# Side-chain swaps in a minibinder against a Reichenbachiella DUF2383 protein

Target, a DUF2383 domain-containing protein from Reichenbachiella: MKKLNIKIKQLISELKLAEILYRKTSIRVTDQPVKDQLATLADNKVKFMMSIVNQFDVKMEELMYEVSDTIRPDWEKLEIKMDHLLLQGWEKDILDNCIAREKNLLSAYKELSQDAIYDDFMTELFTSQLSETYDFINELEETKAIYLSIFSL

Starting minibinder, 63 residues: GELEAAKRRLNNLLQALFVAYKNLRKRRRRGEDGAVEAVRLEREIADLQTAGIQTKNRIIALQ

The site was a helical surface of the target, with a hydrophobic patch (P33, I146, Y147, I150, F151) next to an acidic stretch (D135, E139, E142). Binder helix 1 laid L10, L14, L17, F18 and Y21 along the patch and offered R25 to the acids. Helix 2 met target residues S149 to F151 through Q49, I53 and K56.

Every structure and outcome here came from a prediction, and none was measured at the bench. Each trial was built on and compared with the current lead, meaning the best design so far.

## 1. G52->W

The swap G52->W ranked lower than the starting design. This helix 2 glycine had only grazed target I150, and with tryptophan there the binder could not be placed reliably. There was probably too little room for a large ring.

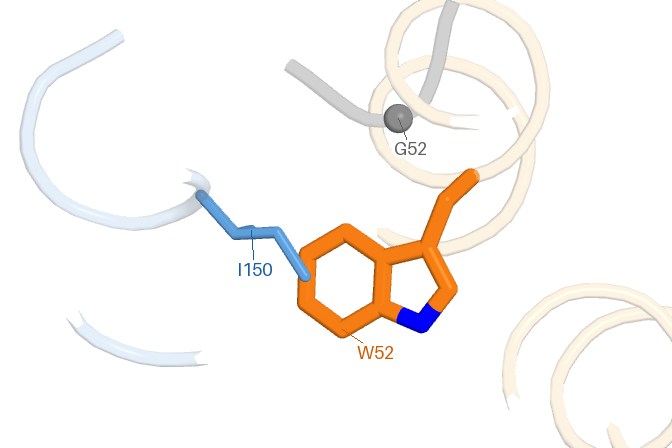
G52->W beside target I150, with the old residue in gray, the new one in orange and the target in blue. In every panel, a dashed line is a polar contact in that particular model; some don't hold up in repeat predictions, and the text doesn't count them.

## 2. Y21->R

Predicted binding was weaker with Y21->R. The tyrosine had rested against target I146, whereas the variant had no dependable binding mode. A flexible, charged arginine may cover that hydrophobic side chain less well than a ring, even with acids nearby.

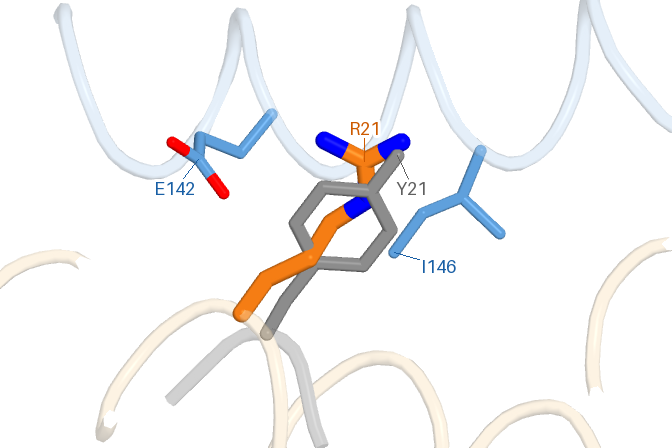
Y21->R with target E142 and I146.

## 3. L10->K

L10->K made a poorer predicted binder. The leucine had leaned on target F151, and the modelled complex became uncertain without it. The likely cost was putting a charge into a nonpolar contact.

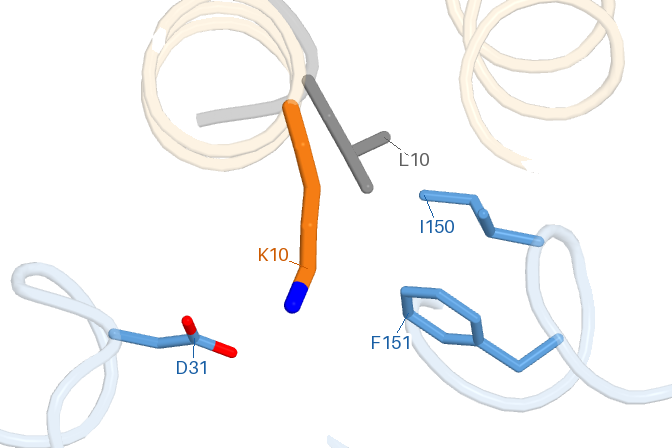
L10->K near target D31, I150 and F151.

## 4. L14->W

Computed binding went down with L14->W. The leucine had met target I150, and no trustworthy arrangement emerged for tryptophan. Both are hydrophobic, which suggested that size or shape was the trouble.

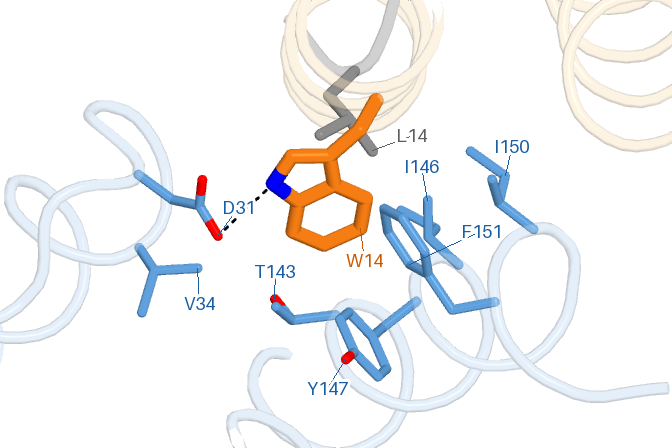
L14->W among target residues including I146, Y147, I150 and F151.

## 5. L17->S

The L17->S swap was predicted to be damaging. Leucine had helped cover target I146, and the serine variant did not dock convincingly. A short, polar side chain presumably left that surface poorly covered.

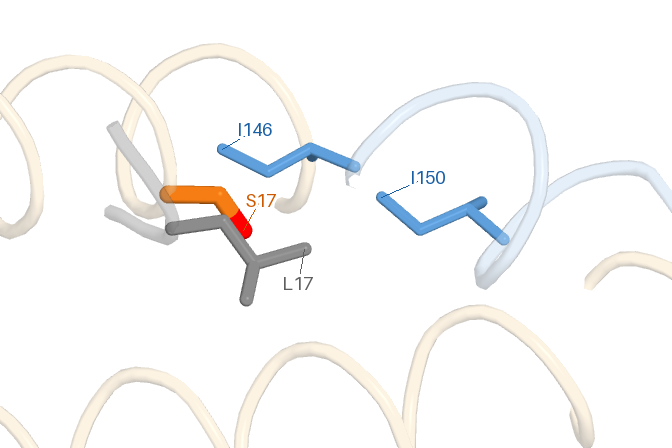
L17->S with target I146 and I150.

## 6. R25->V

With R25->V, the design ranked lower. The arginine had lain against target E139 and formed salt bridges to E139 and E142. Valine has neither the reach nor the charge for that, which may explain why the binder's placement became doubtful.

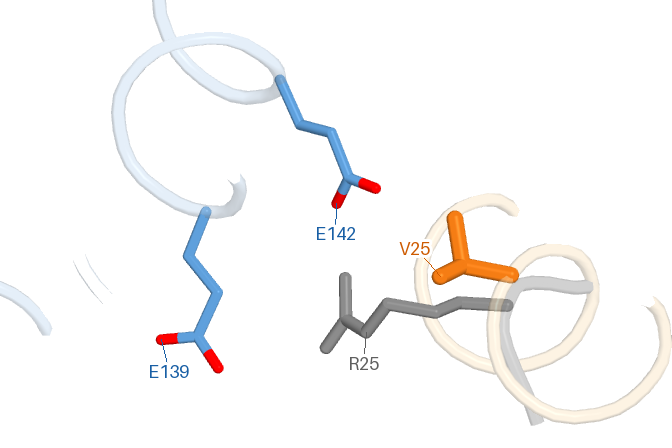
R25->V, laid onto the earlier design's pose, near target E139 and E142.

## 7. L14->M

L14->M was predicted to be tolerated, ranking about level with the current lead. Methionine kept the contact with target I150 and also reached I146. Its flexible chain apparently fitted where tryptophan had not, but the added contact brought no clear gain and the swap was not kept.

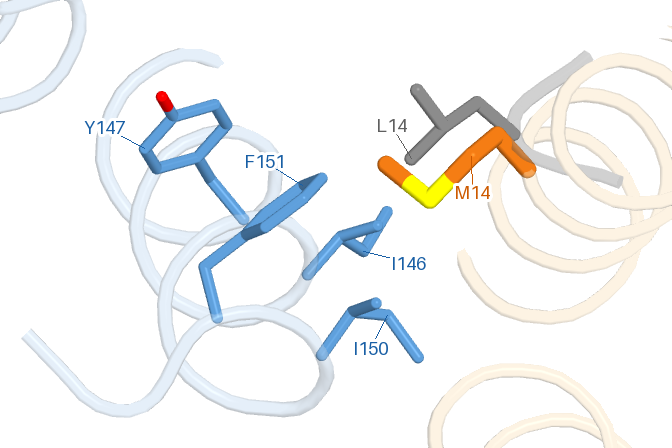
L14->M with target I146, Y147, I150 and F151.

## 8. F18->Y/Y21->E

The pair F18->Y/Y21->E gave weaker predicted binding. Binder F18 had nestled among target P33, T143, I146 and Y147, with Y21 also on I146, but the variant's position was unresolved. Both swaps added polarity over the patch, and glutamate may also have been repelled by the acidic stretch. This trial could not divide the blame.

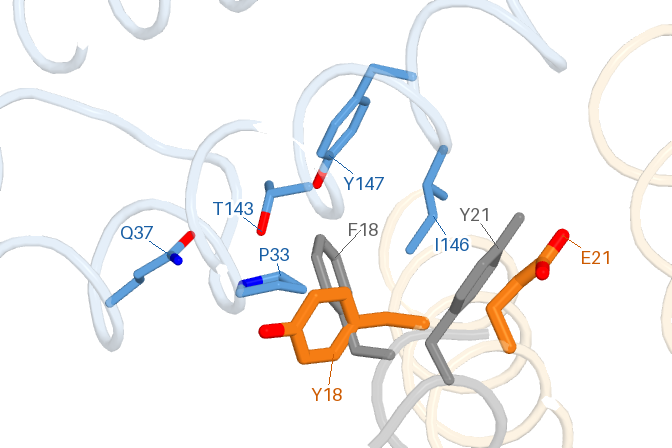
F18->Y/Y21->E with target P33, Q37, T143, I146 and Y147.

## 9. L10->M

Computed binding was essentially unchanged by L10->M. Methionine held on to target F151 and picked up I150, while binder L14 lost its own contact with I150. That looked like an even trade, and the starting design remained the current lead.

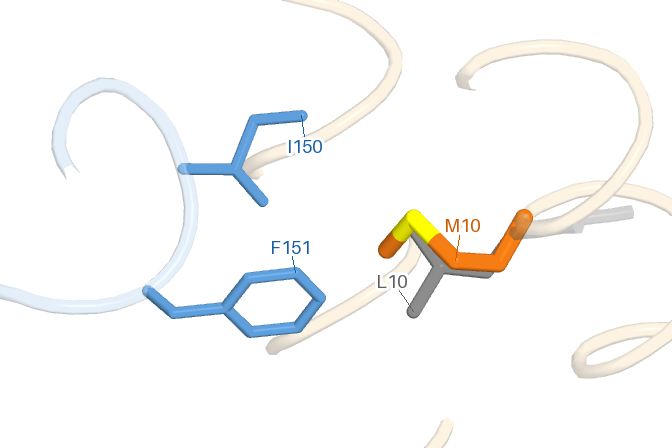
L10->M beside target I150 and F151.

## 10. L14->I

Predicted binding was stronger with L14->I. Where leucine had touched target I150, isoleucine lay against Y147 and F151. The two side chains are the same size, so branching closer to the backbone probably suited this aromatic surface better. The variant became the current lead.

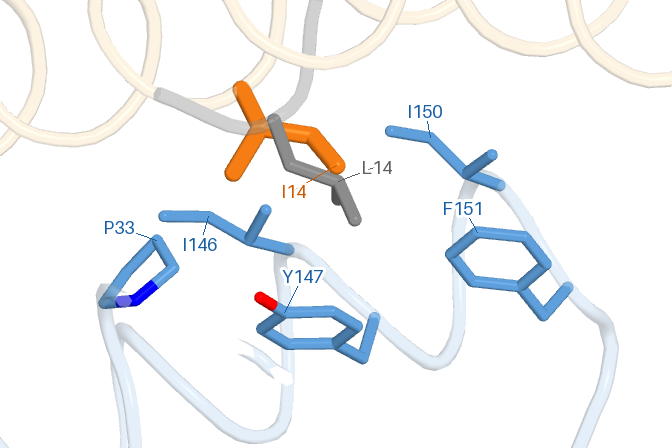
L14->I with target P33, I146, Y147, I150 and F151.

## 11. R27->A/Q49->T

Together, R27->A/Q49->T ranked higher, and both were carried forward. Binder position 27 had no persistent target contact before or after. Q49 had pressed against target S149, while threonine only brushed S149 and I150. Elsewhere, binder R25 gained target N138, and binder F18 lost target Y147. These shifts did not clearly explain the gain, and neither swap was tested alone.

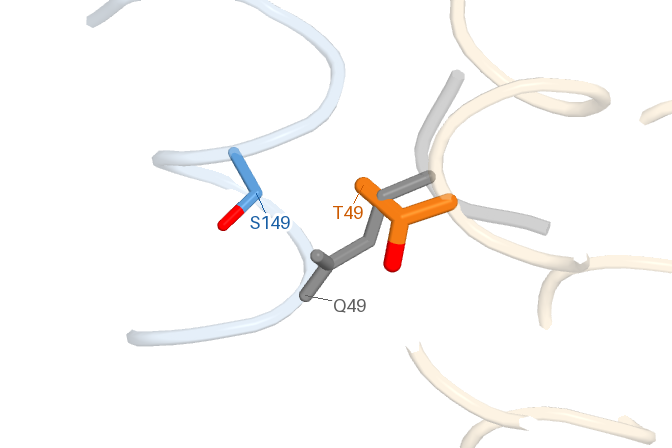
Q49->T beside target S149.

## 12. F18->Y

On its own, F18->Y was a poorer predicted binder than the current lead. Either ring contacted target P33, T143 and I146, so the contacts offered no explanation. One possibility was that the added hydroxyl became partly buried without a good hydrogen-bond partner.

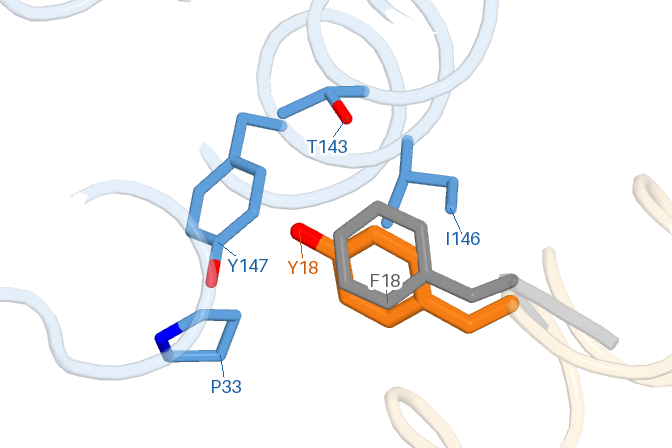
F18->Y with target P33, T143, I146 and Y147.

## 13. I14->W/L17->V

Computed binding went down sharply with I14->W/L17->V. In the current lead, I14 sat against target P33 and Y147, and L17 against target I146. The variant yielded no credible complex. Tryptophan had already fared badly at 14, and the shorter valine may have loosened the fit at 17, though its share was unknown.

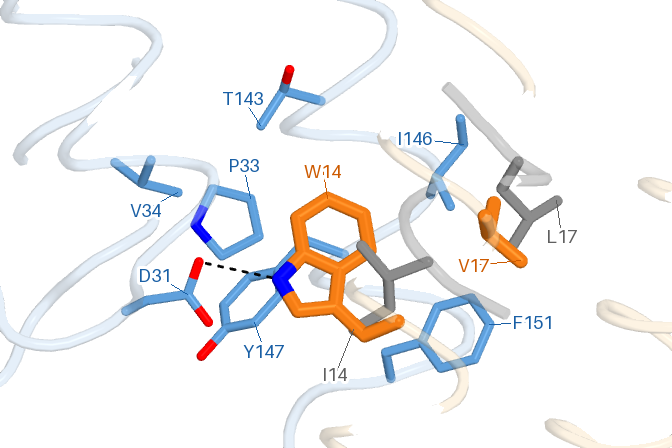
I14->W/L17->V among target residues including P33, I146, Y147 and F151.

## 14. K56->M

K56->M was predicted to be severely damaging. Methionine lay against target I150 and F151 just as lysine had, but contacts shifted elsewhere. Binder I53 lost target I150, binder F18 regained target Y147, and binder R25 traded its packing against target N138 for E139 and E142.

These changes did not readily account for so large a drop. The lysine's charged tip may have mattered: it had hydrogen-bonded to the backbone of target I150 in the starting design, although that bond was not evident in the current lead.

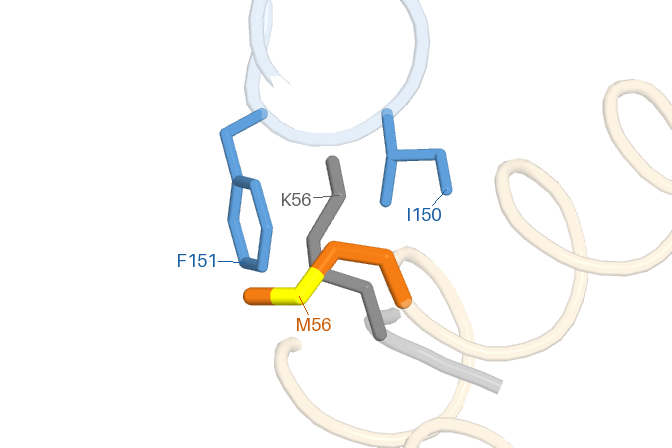
K56->M beside target I150 and F151.

## 15. Q15->Y

The Q15->Y swap was predicted to be advantageous and joined the current lead. Glutamine had only skimmed target P33, whereas tyrosine settled against P33 and D36 and hydrogen-bonded to D36. The gain plausibly came from pairing a ring that suits proline with a hydroxyl that suits aspartate.

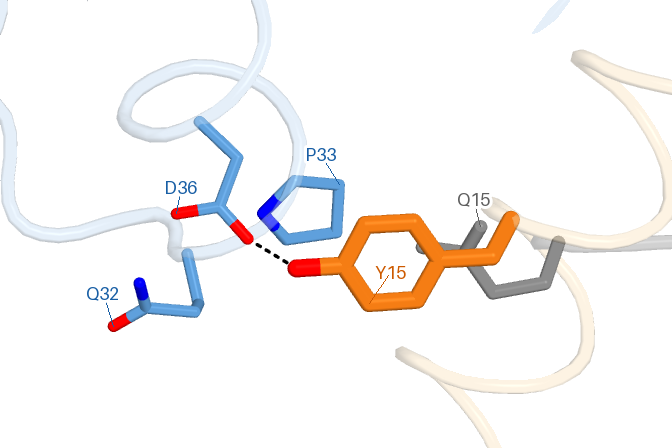
Q15->Y with target Q32, P33 and D36.

## 16. Y21->K

Y21->K ranked lower and was not kept. Lysine touched target E142 and I146, as tyrosine had, so no lost partner explained the result. As with arginine, a positive charge near the acids seemed a poor substitute for a broad ring over I146.

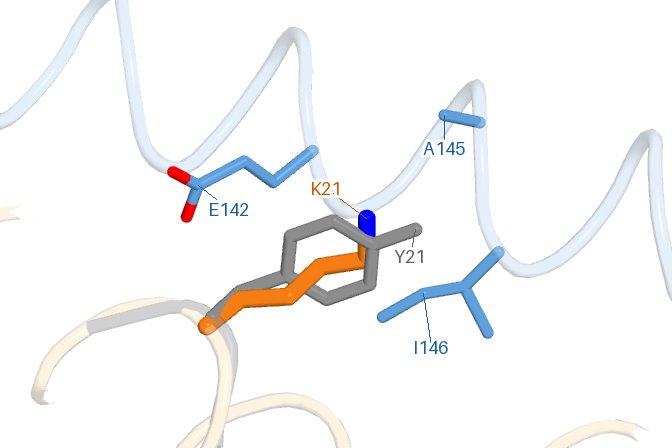
Y21->K with target E142, A145 and I146.

## The overall best and what this target wants

The best design carried L14->I/Q15->Y/R27->A/Q49->T. It ranked far higher than the start, and its interface was predicted with confidence.

Final sequence: GELEAAKRRLNNLIYALFVAYKNLRKARRRGEDGAVEAVRLEREIADLTTAGIQTKNRIIALQ

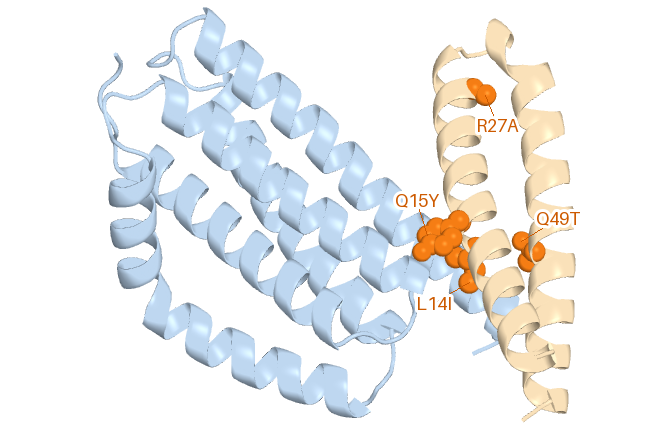
The whole final complex, with the target in pale blue, the binder in pale orange and side chains that differ from the start as orange spheres.

The predictions favored a closely fitted hydrophobic face on binder helix 1. That meant leucine or methionine at 10 for target F151, isoleucine at 14 for target P33, I146 and Y147, and leucine at 17 for target I146. Among the rings, they preferred phenylalanine at 18, tyrosine at 21 over target E142 and I146, and tyrosine at 15, where it could also hydrogen-bond to target D36.

Around that face, they favored keeping binder R25, which formed a salt bridge to target E142, and binder K56, beside target I150 and F151. In the final model, binder N11 also met target P33, binder R29 paired with target D135, and binder I53 covered target S149 and I150, but those positions were never varied. Binder A27 and T49 were supported only as a pair.

The swaps to avoid, by these predictions, were tryptophan at 14 or 52, a positive charge at 10 or 21, serine at 17, an added hydroxyl at 18, and nonpolar replacements such as valine at 25 or methionine at 56.